Biochemist: What are the two sequences?
The target, the actinomycete sulfur carrier protein ThiS: MTVSSASGSPAAGSPVPIGVTVNGTDHEFADSLTVRELLERLELPCQGVALAVDGAVFPKSRWDEPVGRGWQIDVLTAVQGG
The starting nanobody, numbered sequentially along its chain: EVQLQASGGGLVQAGGSLRLSCAASGSILRIYIAAWYRQSPGKERELVAKSHNGRTYYADSVKGRFTISNDAAKNTVDLQMNSLKPEDTAVYYCNALYLYYDGGDLEAGTVWGQGTQVTVSS

Predicted starting complex, target first:
């Protein structure tokens, strides 16, 4: 993972941030990220976790797809997390 | 193979009550989202009630009359329907998002139950 090295660099693309909810909590990201990268930022392993997006199963085969704006994401584990 | 079995439909007089039950069979860990939908002839299937992560949601047309409940020990989702009206006549379908293990990894799936007919006569 690289951190931007300097302030003042020209914007390279769209500045519109990506906002989602994860288990009812709002999250916002400056740049596009995949679902797998989202899990990494939440410090979740890729095993022992299942996902739903907008109330529908989001299968592991799609975890390399970009996170969509406005998604309501449920991170599901074997233990009921609160 | 997970299946949902819906039951409890039938013919009832206006003002009466019915309790629909939807039971999951197969190897599941638990139901995470459960919902009841209904469909009248010539209309789109509509959400009637949903249980999601401890929260419940109801269509405006059934608020105060219908109650969804979830029994995690039995893997069932029930819909108590009170003060029934002729416009509640429809085929009712349950739908669940459930968790299960596949090869030691946690997975989620969805499944629809078979419809159960509810007919409310005036």
């Amino acid at each position: 993972m690289t951190v931007s090295s300097a302030s003042g660099s020209p914007a390279a693309g769209s500045p519109v941030p990506i906002g989602v909810t994860v288990n009812g909590t709002d999250h916002e990201f400056a740049d596009s990220l995949t679902v797998r990268e989202l899990l990494e930022r939440l410090e979740l392993p890729c095993q022992g976790v299942a996902l739903a997006v907008d109330g529908a199963v989001f299968p592991k085969s799609r975890w390399d797809e970009p996170v969509g704006r406005g998604w309501q994401i449920d991170v599901l584990t074997a233990v009921q997390g609160g | 193979e997970v299946q949902l079995q819906a039951s409890g439909g039938g013919l009832v007089q206006a003002g009466g009550s019915l309790r629909l039950s939807c039971a999951a069979s197969g190897s599941i860990l638990r139901i995470y989202i459960a919902a009841w939908y209904r469909q009248s002839p010539g209309k789109e299937r509509e959400l009637v009630a949903k249980s999601h992560n401890g929260r419940t949601y109801y269509a405006d047309s059934v608020k105060g009359r219908f109650t969804i409940s979830n029994d995690a020990a039995k893997n069932t989702v029930d819909l108590q329907m009170n003060s029934l009206k002729p416009e509640d006549t429809a085929v009712y379908y349950c739908n669940a998002l459930y968790l299960y293990y596949d090869g030691g990894d946690l997975e989620a799936g969805t499944v629809w139950g078979q419809g159960t007919q509810v007919t409310v006569s005036s």

Structural biologist: The nanobody sits on target strands bearing Ala50, Asp74 and Leu76, and on neighbouring loops. Its CDR1 and CDR2 meet Asp74, while CDR3 reaches across Leu76 and Val57 to Lys60. Every structure and binding outcome we discuss is a computed prediction, not a measurement.

Biochemist: What does L99F do in CDR3?

Structural biologist: It ranks far lower than the start. Binder Leu99 packs against target Leu76, whereas the phenylalanine variant has no reliable predicted pose. The rigid ring may not fit this leucine pairing.

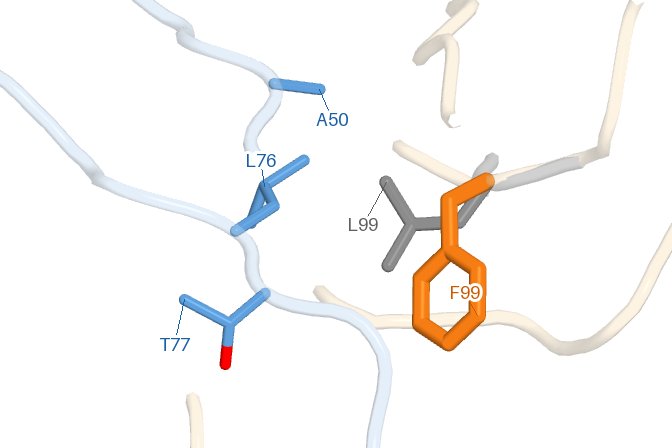
L99F near target Ala50, Leu76 and Thr77, with the old side chain gray, the new orange and target residues blue. Throughout, dashed lines are the polar contacts of just the one model drawn; the text goes by what most predictions agree on, which may be fewer bonds.

Biochemist: And G109A, also in CDR3?

Structural biologist: The ranking is essentially unchanged, so the starting design stays. Glycine and alanine both just graze target Val57.

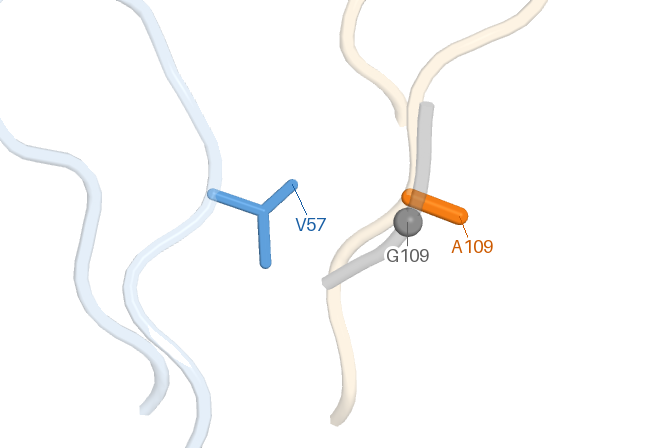
G109A beside target Val57.

Biochemist: How about D105W in the same loop?

Structural biologist: It is predicted to strengthen binding and becomes the best design so far. Binder Asp105 makes a salt bridge with target Lys60 and a hydrogen bond to the Gly48 backbone. Tryptophan gives these up to lie against Cys46, Gln47 and Lys60, while the backbones of binder Gly104 and Leu106 gain hydrogen bonds to target Gln47. The broad ring and new backbone bonds probably outweigh polar contacts for which water competes.

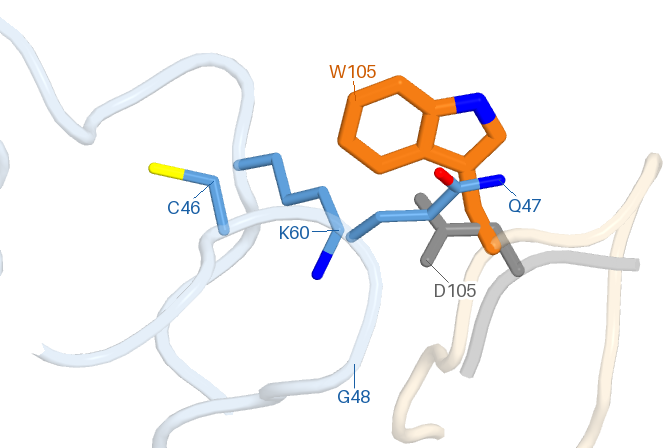
D105W with target Cys46, Gln47, Gly48 and Lys60.

Biochemist: What if L29I in CDR1 and A108L in CDR3 are added?

Structural biologist: The pair ranks higher, and both join Trp105 in the best design so far. Binder residue 29 rests on target Ala78 either way. Ala108 packs only on target Val57, but Leu108 also reaches Ala52 and Leu76. Binder Tyr32 gains contact with target Ala52, and binder Asn53 hydrogen-bonds to target Asp74. Fuller coverage of a hydrophobic patch is a plausible cause, though neither mutation can be credited alone.

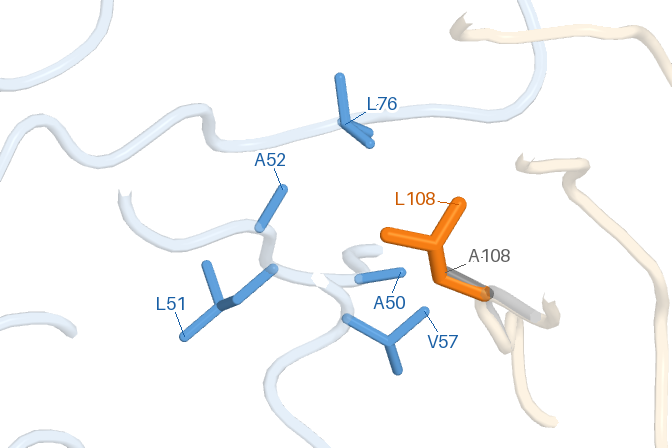
A108L with target Ala50, Ala52, Val57 and Leu76.

Biochemist: What happens with I33S in CDR1?

Structural biologist: Predicted binding hardly moves, so Ile33 stays. It packs on target Gly55, while serine makes no lasting contact, suggesting that this packing contributes little.

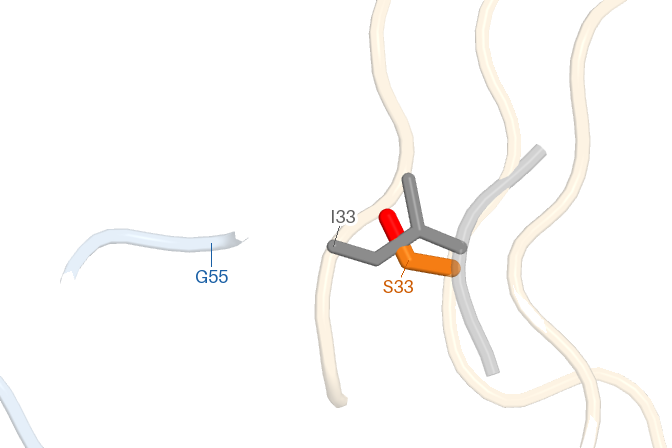
I33S beside target Gly55.

Biochemist: And N53L in CDR2 with L97F in CDR3?

Structural biologist: They are expected to reduce affinity and are dropped. Leucine cannot reproduce Asn53's hydrogen bond to target Asp74. Phe97 adds target Gly55 to Leu97's contacts with Ala56 and Val57, and binder Thr110 reaches Val57, but binder Arg30 and Ile33 lose their packing on Gln80 and Gly55, respectively. Either mutation could be responsible.

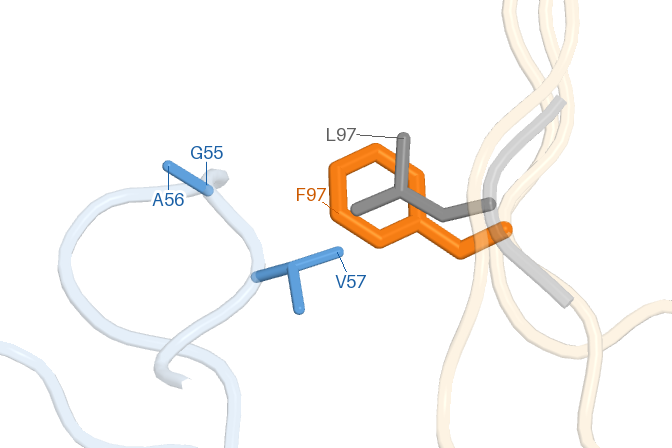
L97F with target Gly55, Ala56 and Val57.

Biochemist: What about R30L in CDR1 with E107D in CDR3?

Structural biologist: This variant ranks much lower than the best design so far. Binder Arg30 hydrogen-bonds to the backbone of target Thr77 and Ala78 and lies against Gln80; leucine holds no steady contact. The binder's Ile29 also loses Ala78, and its Asn53 loses the Asp74 bond. Either acid at 107 only brushes target Ala50 and Lys60, so I suspect the arginine loss, though the pair cannot establish that.

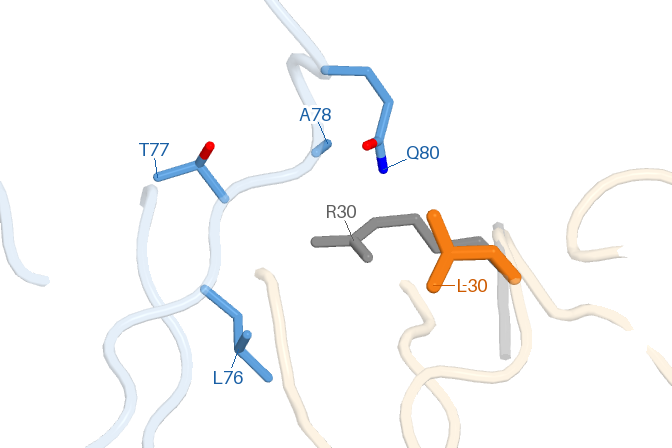
R30L with target Thr77, Ala78 and Gln80.

Biochemist: How does L97V fare?

Structural biologist: It ranks about level, and Leu97 is retained. The shorter valine leaves target Ala56 and only skims Val57, while binder Leu108 picks up target Ala50. Close packing from 97 seems dispensable.

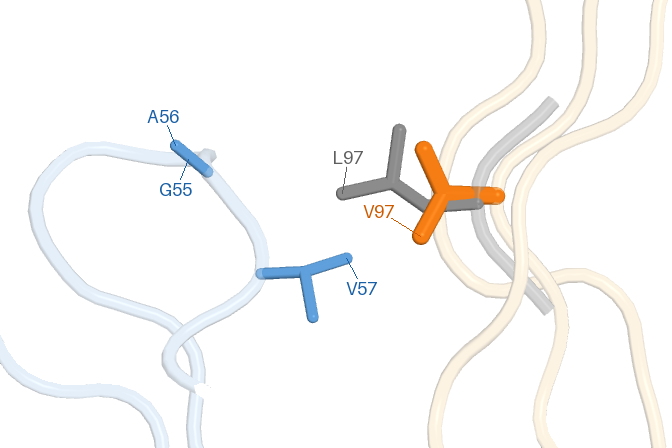
L97V with target Gly55, Ala56 and Val57.

Biochemist: And R30H?

Structural biologist: Binding is predicted to weaken sharply. Histidine makes only glancing contact with target Thr77, Ala78 and Gln80, and binder Ile29 again loses Ala78. This single mutation shows that replacing Arg30 can be costly by itself, probably because its reach and hydrogen-bond donors suit the target's backbone carbonyls.

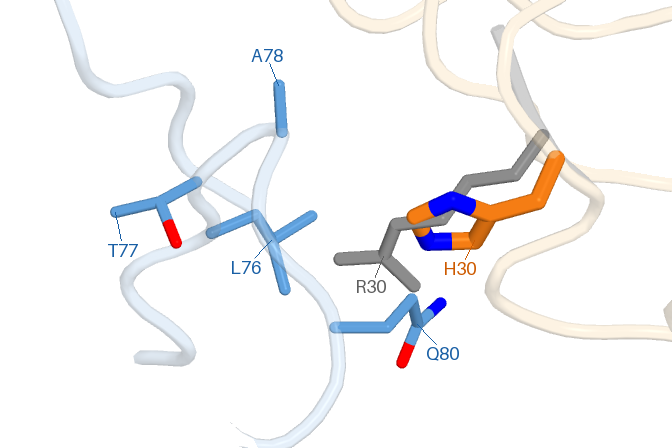
R30H with target Thr77, Ala78 and Gln80.

Biochemist: What does L97F do alongside G104S in CDR3?

Structural biologist: The combination ranks lower and is set aside. Phe97 packs on target Ala56 and Val57 as leucine does, and Ser104 hydrogen-bonds to target Gln47, as the glycine backbone does. The contacts don't explain the decline. Both Phe97 variants rank lower, but each carries a second mutation.

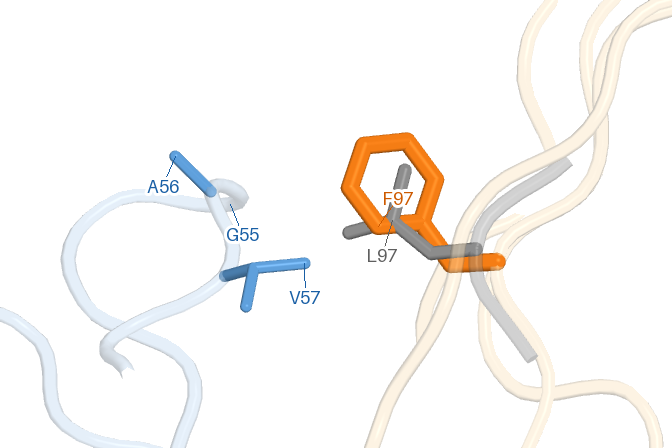
L97F with target Ala56 and Val57.

Biochemist: And Y32W with I33Q, both in CDR1?

Structural biologist: Expected affinity is much the same, so neither is adopted. Trp32 preserves tyrosine's packing on target Ala52, Asp74 and Leu76, while Gln33 has only slight contact with Gly55. The hydrogen bonds from binder Tyr32, His52 and Asn53 to target Asp74 all disappear, suggesting that aromatic coverage matters more here than those bonds.

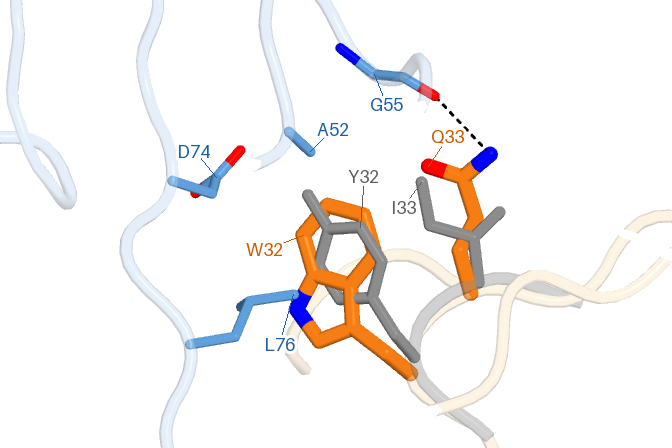
Y32W and I33Q with target Ala52, Gly55, Asp74 and Leu76.

Biochemist: What about N53R?

Structural biologist: It makes no appreciable difference to the ranking, and Asn53 stays. Arginine replaces the hydrogen bond to target Asp74 with packing and a salt bridge. The cost of stripping water from the charges may cancel their attraction.

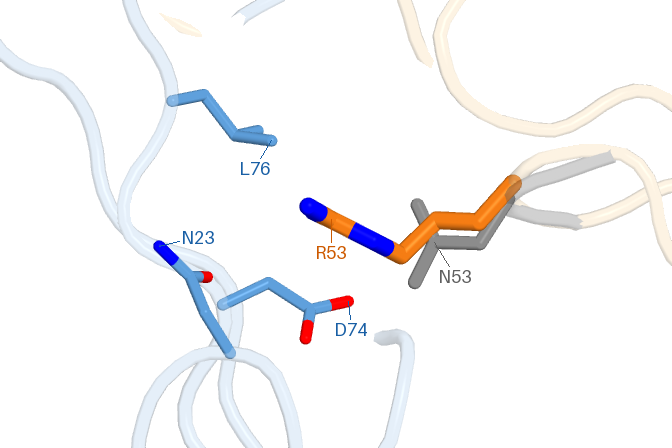
N53R with target Asn23, Asp74 and Leu76.

Biochemist: How does I29F compare?

Structural biologist: It is expected to reduce affinity greatly. Phenylalanine still rests on target Ala78, but binder Arg30 loses its packing on target Gln80, and binder Asn53 its bond to Asp74. The bulky ring may shift the neighbouring loops.

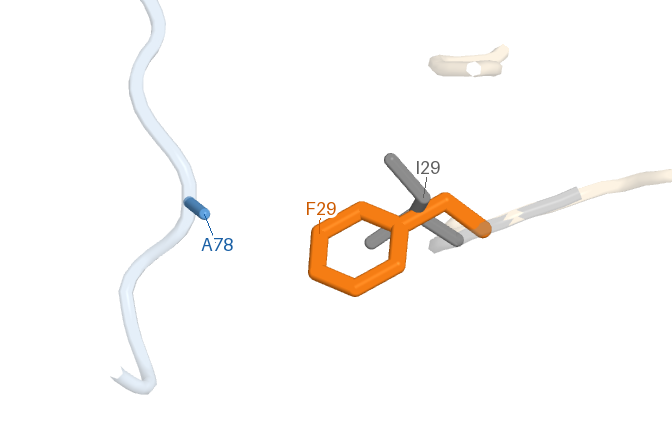
I29F beside target Ala78.

Biochemist: And I29S together with W105D?

Structural biologist: They rank lower than the best design so far. Ser29 keeps contact with target Ala78, which binder Tyr101 now also reaches. Asp105 retains only target Lys60 among tryptophan's partners, and binder Leu106 loses its backbone bond to target Gln47. That fits the earlier gain from tryptophan, although serine may share the cost.

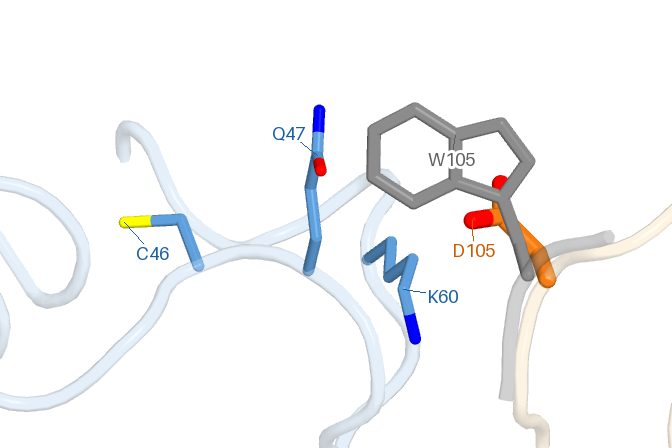
W105D with target Cys46, Gln47 and Lys60.

Biochemist: What comes of R30P with G104R?

Structural biologist: The variant ranks far lower. No trustworthy pose emerges to compare with Arg30's bonds to target Thr77 and Ala78, or Gly104's to Gln47. Proline cannot donate hydrogen bonds, and replacing glycine restricts the backbone, so either might contribute.

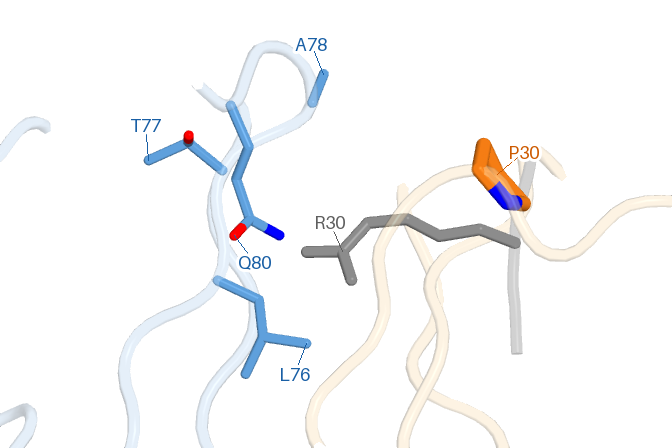
R30P with target Thr77, Ala78 and Gln80.

Biochemist: And L108P?

Structural biologist: It is predicted to weaken binding severely. Proline contacts target Ala50 and Val57 but gives up leucine's reach to Ala52 and Leu76. The binder also loses Tyr32's packing on Ala52 and Asn53's bond to Asp74. Proline probably covers the patch poorly and may distort CDR3.

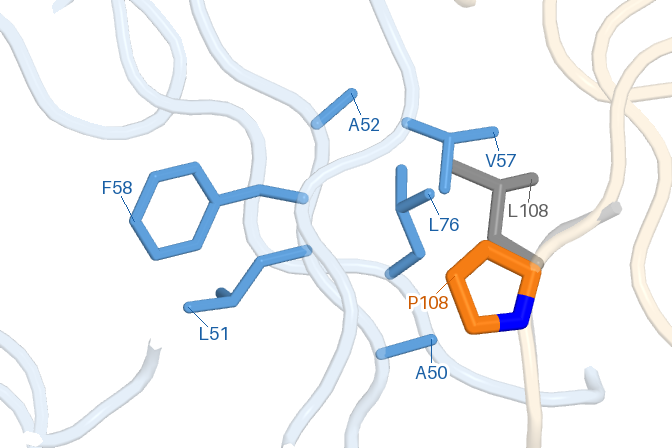
L108P with target Ala50, Ala52, Val57 and Leu76.

Biochemist: What does G109Y do?

Structural biologist: It ranks alongside the best design so far and isn't kept. Despite its size, tyrosine only brushes target Val57, like glycine.

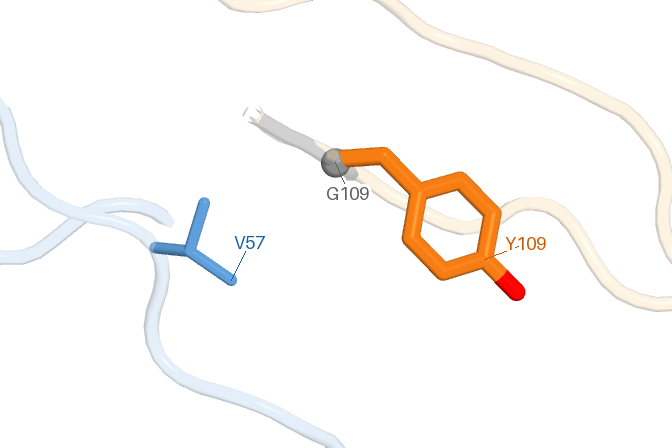
G109Y beside target Val57.

Biochemist: And G109M?

Structural biologist: Predicted affinity holds steady, and Gly109 stays. Methionine also just skims target Val57, so this position seems to lie at the interface's margin.

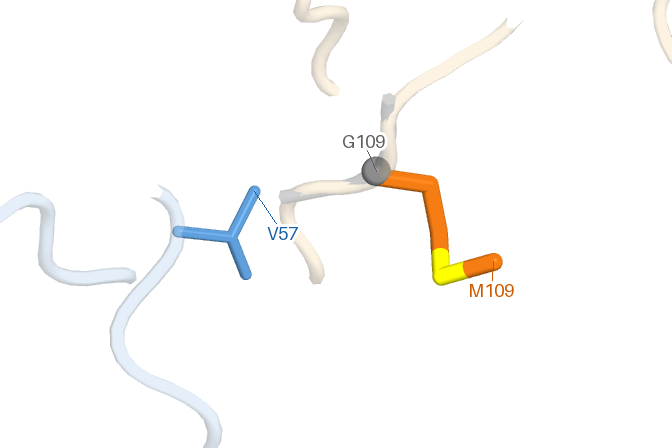
G109M beside target Val57.

Biochemist: Which design is best overall?

Structural biologist: The one carrying L29I, D105W and A108L. It ranks higher than the start, with moderate confidence in its predicted interface.
Its sequence is: EVQLQASGGGLVQAGGSLRLSCAASGSIIRIYIAAWYRQSPGKERELVAKSHNGRTYYADSVKGRFTISNDAAKNTVDLQMNSLKPEDTAVYYCNALYLYYDGGWLELGTVWGQGTQVTVSS

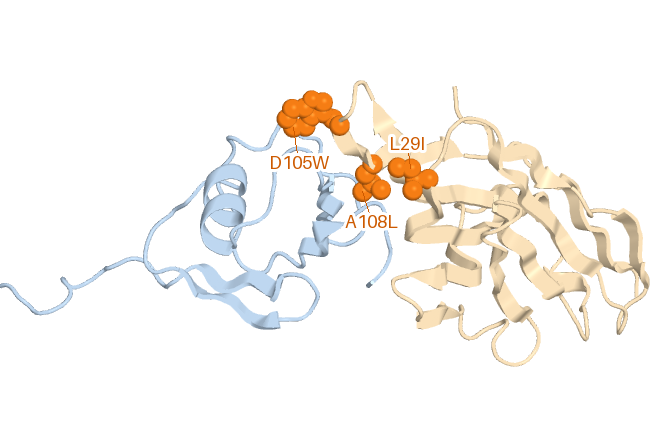
The final complex, with the target pale blue, the binder pale orange and side chains differing from the start as orange spheres.

Biochemist: So what does this target want from a binder?

Structural biologist: The predictions favor hydrophobic coverage of target Ala52, Val57 and Leu76, with backbone hydrogen bonds on either side. On the binder, that means leucines at 99 and 108, an aromatic at 32, and a modest aliphatic residue at 29 against target Ala78. They favor Arg30 for the target backbone at Thr77 and Ala78, and Trp105 against target Cys46, Gln47 and Lys60, flanked by Gly104 and Leu106 bonding to Gln47. Leu106 also packs broadly, though no variant tests it.

Binder positions 33 and 109 appear tolerant, and a salt bridge to target Asp74 brings no predicted gain. The predictions argue against replacing Arg30, against proline at 108, and against phenylalanine at 29, 99 and, less certainly, 97.